# Designing a nanobody against Protein veg

The target is Protein veg from Bacillota: MNSMDSIRDELRSHIGKTAILKANKGRKKIVTKKGVIDAVYPSIFVVELLGHEQAGRKISFTYSDVLTETVQITVIDDETIKEQDAIIS

The starting nanobody, numbered sequentially along its chain: QVQLVESGGGLVQPGGSLRLSCVDSRSLSNIASMNWYRQAPGKERELVAALFEAGTTRYADSVKGRFTISRDNAKNTVYLQMRDLKPEDTAVYYCNLDEKGFPDDDPWGQGTQVTVSS

Here is the predicted structure of the unmutated complex.
């Protein structure tokens, strides 16, 4: 049971769901983005960003980025936004 | 300032071919993806093709088998080879190159117009 395989399987179960992504870009800079989990590939996964200027934009991360907490992902409920609904790690 | 320049668009008959190019005047060593999007009048911008890390590619269903994304490793250039063009491919085509992590908030340039006239 590979930790990256577990992360990939968990993300696959959430395709189509909205998530909050938080990442530290070094030097205390925290970037928070909202997006939809769009696709899960063997080496990377893809999120479609939400927002006026970013509608339709798709970004990618590796599963190592999740494992090392370079990106933190919280899947949210459609009716309410809670940071604790699902944390993928 | 980073400058992404799209080129290669034009007017073409149905069934024709075009090759779009996107050149980044800076050398970027930490690129996570190279992407082509398009936007037709009155429609949302959609991803047409992407080249991700580890050689992973993605195409919109409407262009599979007709479009090919590629890159020139010796140059900071990404291409979109379009074959068997159809009137529904008419749009402004945009490229972007996403650095690892979160991209800039406003990545879009002028784009290049592709018009397929029947």
């Amino acid at each position: 049971m590979n930790s990256m395989d577990s992360i990939r399987d968990e993300l696959r179960s959430h395709i189509g769901k909205t998530a909050i992504l938080k990442a530290n870009k070094g030097r205390k800079k925290i970037v928070t983005k909202k997006g939809v989990i769009d696709a899960v590939y063997p080496s990377i996964f893809v999120v479609e960003l939400l927002g006026h200027e970013q509608a339709g934009r798709k970004i990618s991360f590796t599963y190592s980025d999740v494992l090392t907490e370079t990106v933190q992902i919280t899947v949210i409920d459609d009716e309410t936004i809670k940071e604790q609904d699902a944390i993928i790690s | 300032q980073v400058q992404l320049v799209e080129s290669g668009g034009g007017l073409v008959q149905p069934g024709g071919s075009l090759r779009l190019s996107c050149v980044d005047s800076r050398s970027l060593s930490n690129i996570a993806s190279m992407n082509w999007y398009r936007q037709a009048p009155g429609k949302e911008r959609e991803l047409v093709a992407a080249l991700f890390e580890a050689g992973t590619t993605r195409y919109a269903d409407s262009v599979k088998g007709r479009f090919t994304i590629s890159r020139d490793n010796a140059k900071n250039t990404v291409y979109l080879q379009m074959r068997d063009l159809k009137p529904e491919d008419t749009a402004v085509y945009y490229c972007n190159l996403d650095e690892k992590g979160f991209p800039d908030d406003d990545p879009w340039g002028q784009g290049t117009q592709v018009t397929v006239s029947s």

Every structure and every effect on binding described here is computed, not measured.

## The CDR loops and the target's strands

What happens when the binder's arginine 58 goes to tyrosine and proline 103 to leucine? The candidate ranks lower than the starting design, which remains the reference. In CDR2, Arg58 forms a salt bridge with target Asp38 and lies against target Lys58; the uncharged tyrosine loses the bridge and only grazes the lysine. In CDR3, Pro103 rests on target Arg57 and Ile59, whereas leucine leaves both and just brushes target Lys25. Either loss could explain the drop.

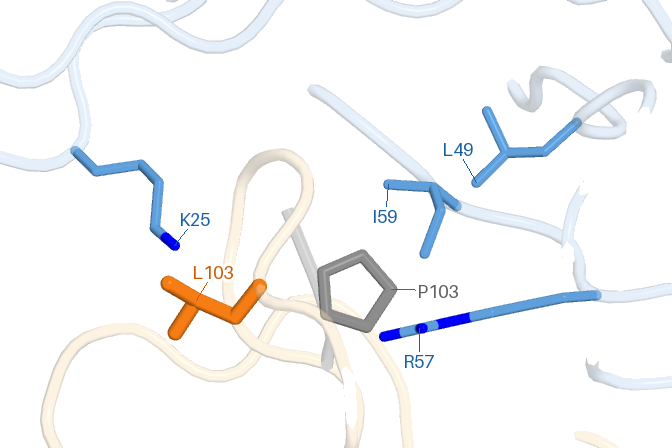
Proline 103 to leucine near target Lys25, Arg57 and Ile59, with the old side chain gray, the new one orange and target residues blue. Throughout, dashed lines are the polar contacts of just the one model drawn; the text goes by what most predictions agree on, which may be fewer bonds.

How does the design fare with phenylalanine 102 to leucine and aspartate 105 to leucine, both in CDR3? Predicted affinity increases, and this candidate becomes the reference. Leu102 keeps most of the ring's largely hydrophobic site (target Leu21, Ala23, Val31, Lys33 and Phe61), trades Ile59 for Lys22, and adds a backbone hydrogen bond to Lys25. Asp105 hardly reaches target Glu53 and Gln54, but Leu105 settles against Gln54 and Arg57, whose side-chain carbons can suit a nonpolar partner. Binder Asn96 and Asp106 also engage that arginine, so the loop as a whole may sit better.

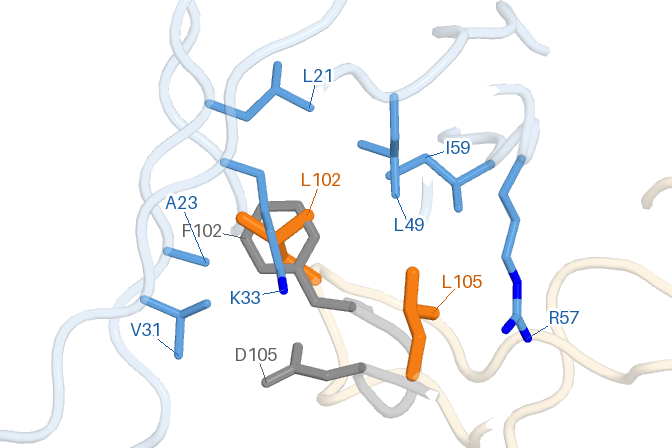
Phenylalanine 102 to leucine and aspartate 105 to leucine, with target Leu21, Val31, Leu49 and Arg57.

What about serine 33 to glycine in CDR1, with aspartate 98 to asparagine in CDR3? The candidate ranks far lower and has no reliable placement on the target. In the reference, Ser33 only skims target Ser60, while Asp98 forms a salt bridge with target Arg57. Asparagine cannot keep that charge pairing and glycine may loosen CDR1, but the cause remains uncertain.

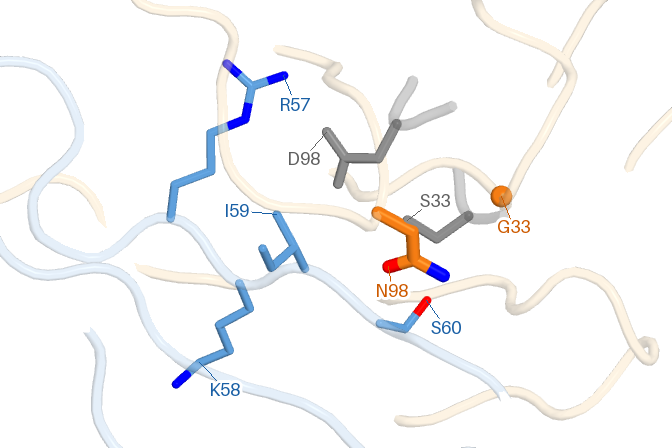
Aspartate 98 to asparagine and serine 33 to glycine, laid onto the earlier pose beside target Arg57 and Ser60.

Does phenylalanine 52 to tyrosine, with leucine 102 to glutamine, make a difference? Predicted affinity is essentially unchanged, and the reference stays. In CDR2, Tyr52 covers target Ile44, Val46 and Ser60 just as phenylalanine does, suggesting room for the hydroxyl. The polar Gln102 abandons the hydrophobic site and retains only slight contact with target Lys25. The contacts do not explain why so large a loss costs so little.

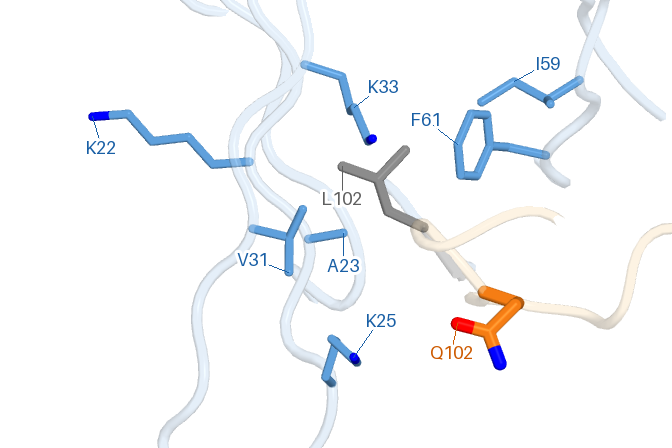
Leucine 102 to glutamine, with target Ala23, Lys25, Val31 and Phe61.

What follows from proline 103 to tyrosine and leucine 105 to glutamate? The pair is predicted to weaken binding greatly, leaving no dependable pose. Pro103 makes little contact in the reference, so its role may be to shape CDR3. Glutamate puts a charge where Leu105 lies against target Gln54 and Arg57, and the chance of pairing with that arginine does not rescue the candidate.

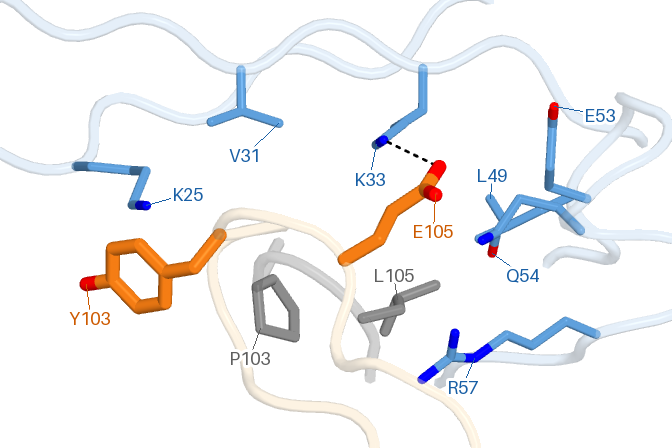
Leucine 105 to glutamate and proline 103 to tyrosine, with target Lys25, Glu53, Gln54 and Arg57.

## CDR2 and CDR3 around target residues 38 to 60

What is the effect of phenylalanine 52 to leucine with asparagine 96 to tyrosine? This candidate ranks much lower, and its position on the target is uncertain. Leucine offers less surface than the ring that spans target Ile44, Val46 and Ser60. At the base of CDR3, tyrosine may be too bulky for the spot where Asn96 meets target Arg57.

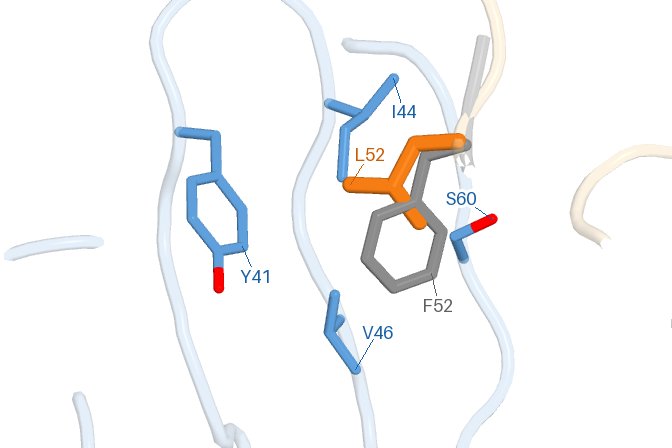
Phenylalanine 52 to leucine, laid onto the earlier pose near target Ile44, Val46 and Ser60.

And if phenylalanine 52 to leucine comes with arginine 58 to proline? Predicted affinity decreases, though less steeply. Leu52 reaches only target Ile44, giving up Val46 and Ser60. Pro58 loses the salt bridge to target Asp38 and the contact with target Lys58, and merely grazes Tyr41. CDR2 thus loosens its hold at both positions.

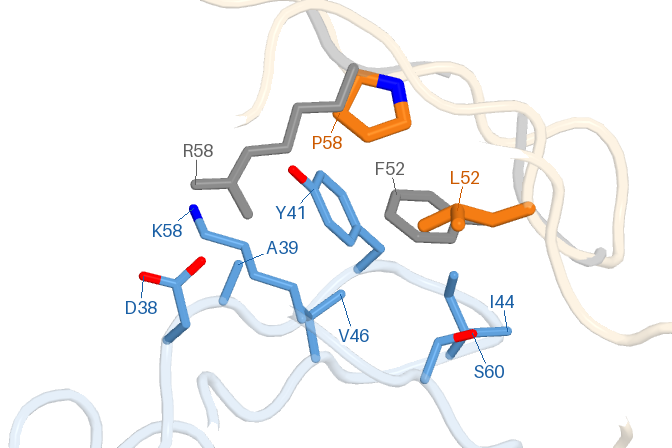
Phenylalanine 52 to leucine and arginine 58 to proline, with target Asp38, Tyr41, Ile44 and Val46.

How do leucine 102 to isoleucine and leucine 105 to glycine compare with the reference? Together they rank lower. Ile102 stays in the hydrophobic site but loses target Phe61 and the backbone bond to Lys25. Gly105 makes backbone hydrogen bonds to target Gln54 and Arg57, yet has no side chain to lay against them. Binder Asn96, Asp106 and Trp108 also let go of Arg57, and a new salt bridge from binder Lys100 to target Asp65 evidently does not compensate.

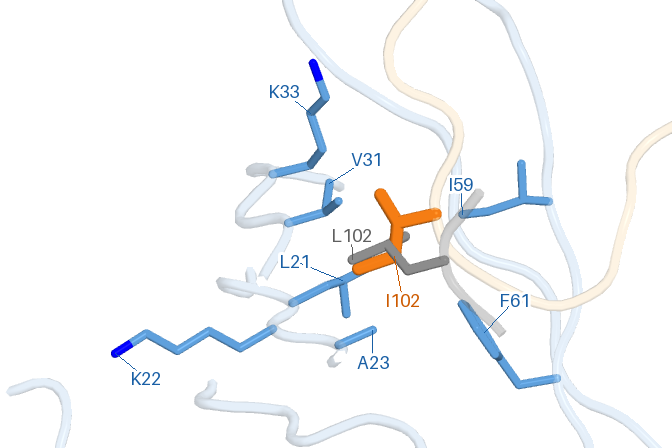
Leucine 102 to isoleucine, with target Leu21, Ala23, Val31 and Phe61.

What comes of arginine 58 to glutamate with aspartate 98 to glutamine? These mutations are predicted to strengthen binding, and the candidate becomes the reference in a shifted pose. The old salt bridges to target Asp38 and Arg57 both disappear, as does the binder arginine's close approach to the like-charged target Lys58. Glu58 instead lies along the target's Tyr41, Pro42 and Ile44 and hydrogen bonds to the side chain and backbone of Ser43. Gln98 rests on target Ile59 and bonds to Ser60 through both side chain and backbone.

Binder Asn35 now bonds to Ser60 too, and the backbone of framework Arg45 bonds to target Lys58. This new network plausibly outweighs the lost charge pairs, although neither mutation can be credited alone.

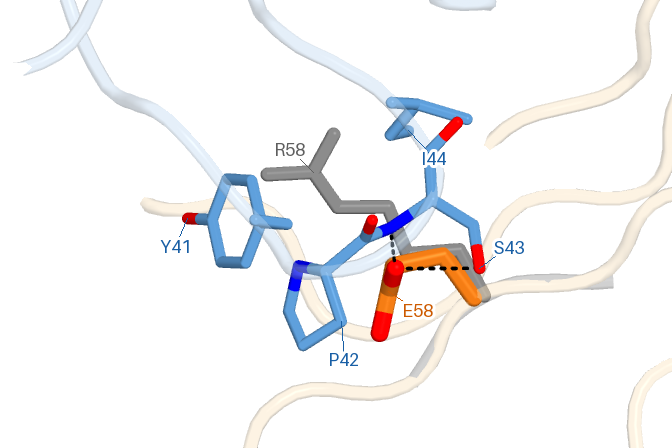
Arginine 58 to glutamate, with the old binder laid onto the new pose beside target Tyr41, Pro42, Ser43 and Ile44.

## The surface from target Ser60 to Asp65

Where do phenylalanine 52 to serine and glutamine 98 to tyrosine leave the design? It ranks far below the reference. Phe52 now spans target Ile44, Ser60, Phe61 and Thr62, and the small serine only brushes Thr62. Tyr98 keeps the contact with target Ile59 and bonds to the backbone of Lys58, but forfeits glutamine's bonds to Ser60. Binder Leu105 and Pro107 also lose contacts along the target's Arg57 and Lys58.

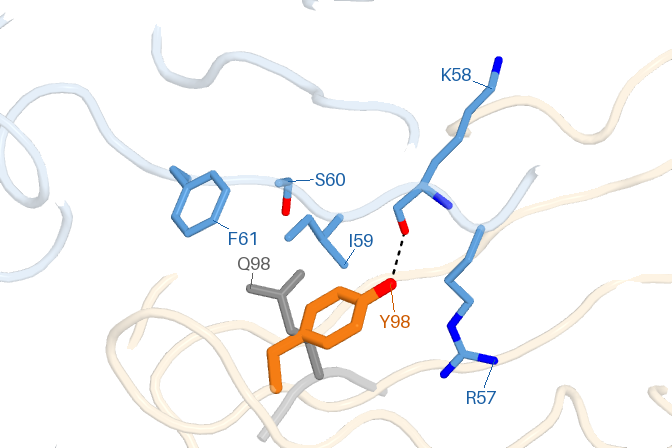
Glutamine 98 to tyrosine, with target Lys58, Ile59 and Ser60.

What does serine 33 to arginine do alongside leucine 102 to isoleucine? Predicted affinity falls sharply. Where serine hardly makes contact, Arg33 gains a salt bridge to target Asp65 and a bond to the backbone of Ser60, and Ile102 touches the same residues as leucine. The visible losses lie elsewhere in CDR3: Asn96 releases the backbone of target Lys58, Asp104 its salt bridge to target Lys33, and Leu105 its contact with target Leu49. The long arginine or the differently branched isoleucine may unsettle the loop.

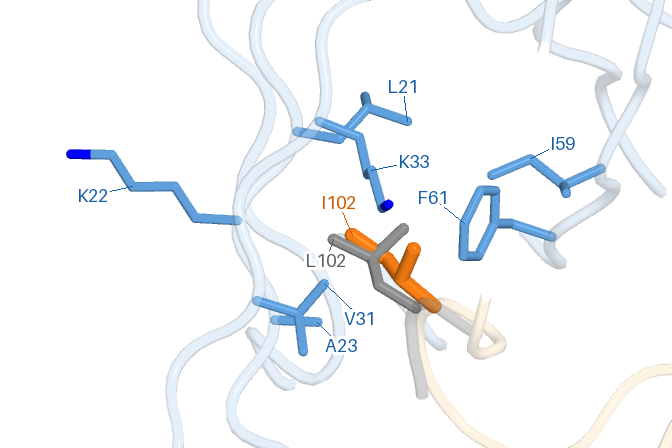
Leucine 102 to isoleucine, with target Leu21, Val31, Lys33 and Phe61.

What happens with phenylalanine 52 to proline and leucine 105 to valine? The candidate ranks far lower, with no trustworthy pose. Proline removes the aromatic ring and may distort CDR2. In the reference, Leu105 nestles against target Leu49, Arg57, Lys58 and Ile59, with backbone bonds to Gln54 and Arg57, and valine may be too short for that site.

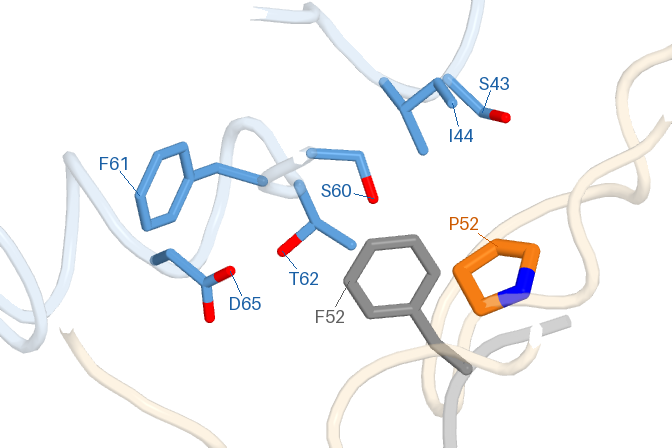
Phenylalanine 52 to proline, with target Ile44, Ser60, Phe61 and Thr62.

How about phenylalanine 52 to valine with asparagine 96 to methionine? Binding is predicted to weaken greatly, and the pose moves. Val52 keeps target Thr62 and picks up Ser43, but loses Ile44, Ser60 and Phe61. Met96 lies against target Ile59 and Ser60 in place of asparagine's bond to the backbone of Lys58. Binder Asn35, Tyr37 and Arg45 lose their contacts with that strand, so the added nonpolar contact seems a poor exchange.

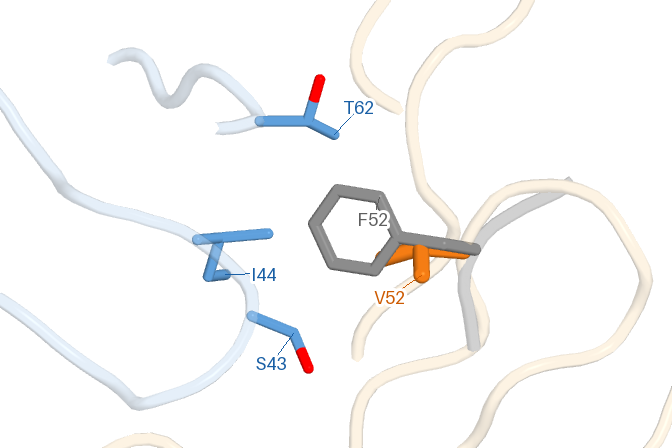
Phenylalanine 52 to valine, with the old binder laid onto the new pose near target Ser43, Ile44 and Thr62.

## Charged and nonpolar contacts across the interface

What results from serine 33 to lysine and leucine 105 to arginine? Predicted affinity decreases steeply. The binder's new Lys33 forms a salt bridge with target Asp65, as arginine does there. Arg105, however, leaves leucine's site and only grazes target Arg57, perhaps repelled by it and the neighboring Lys58. Binder Asn96 again loses its bond to the target backbone.

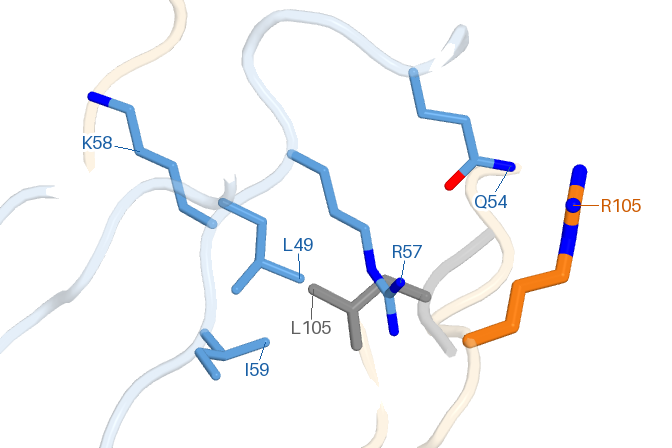
Leucine 105 to arginine, with target Leu49, Arg57, Lys58 and Ile59.

How does the design respond to glutamate 58 to lysine and aspartate 104 to valine? It ranks much lower and cannot be placed with confidence. Lysine cannot accept hydrogen bonds from target Ser43 as glutamate can. In CDR3, valine removes the charge that pairs Asp104 with target Lys33. Both mutations take away a polar anchor, and either may be responsible.

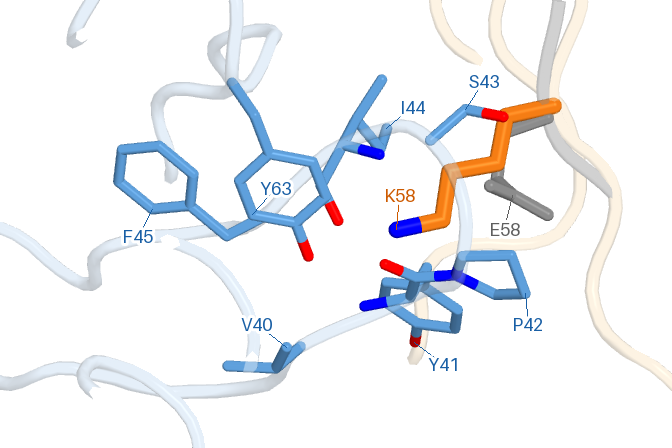
Glutamate 58 to lysine, laid onto the earlier pose beside target Tyr41, Pro42, Ser43 and Ile44.

What do proline 103 to leucine and leucine 105 to phenylalanine bring? They are predicted to weaken binding by a large margin. Leu103 trades proline's contact with target Ile59 for the hydrophobic site, while binder Leu102 loses target Leu21 and Lys22, so the two leucines appear to compete. Phe105 keeps target Arg57, Lys58 and Ile59 but loses Leu49 and the backbone bond to Gln54.

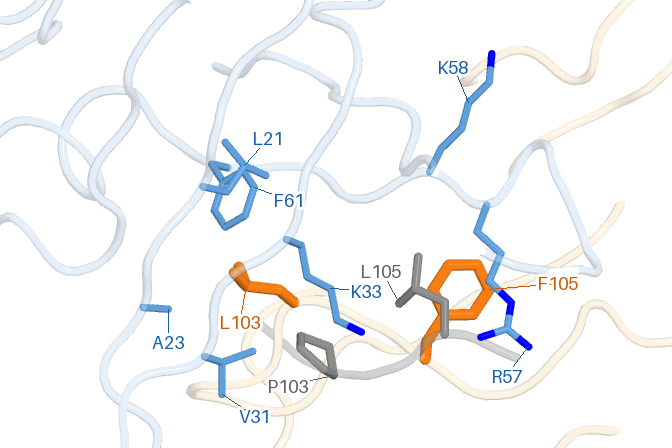
Leucine 105 to phenylalanine and proline 103 to leucine, with target Leu21, Val31, Arg57 and Phe61.

## What this target wants from a binder

The best design carries phenylalanine 102 to leucine, aspartate 105 to leucine, arginine 58 to glutamate and aspartate 98 to glutamine. It ranks far above the start and has a confidently predicted interface.

Its sequence is: QVQLVESGGGLVQPGGSLRLSCVDSRSLSNIASMNWYRQAPGKERELVAALFEAGTTEYADSVKGRFTISRDNAKNTVYLQMRDLKPEDTAVYYCNLQEKGLPDLDPWGQGTQVTVSS

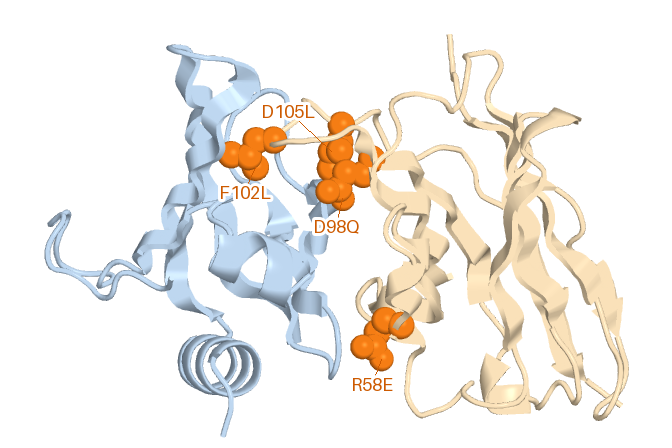
The whole final complex, with the target pale blue, the binder pale orange and side chains that differ from the start as orange spheres.

Because mutations come in pairs, single-position preferences are inferences. The predictions favor an aromatic ring at binder position 52, over target Ile44 and Ser60 to Thr62, and glutamate at 58, bonding to target Ser43. Along the target strand from Gly56 to Ser60, they favor hydrogen bonds from binder Asn35, Asn96 and Gln98, supported by framework Tyr37, Arg45 and Trp108.

At the CDR3 tip, they favor leucine at 105 against target Leu49 and Arg57 to Ile59, proline at 103, and aspartate at 104 facing target Lys33. Leucine at 102 fills the site around target Leu21, Val31 and Phe61, although glutamine there, paired with Tyr52, is tolerated in the earlier pose.

The predictions disfavor nonaromatic residues at binder position 52, larger ones at 96 or 103, isoleucine at 102, and a charge or change of size at 105. Long basic side chains at 33 reach target Asp65, but every candidate that gains a salt bridge there ranks lower.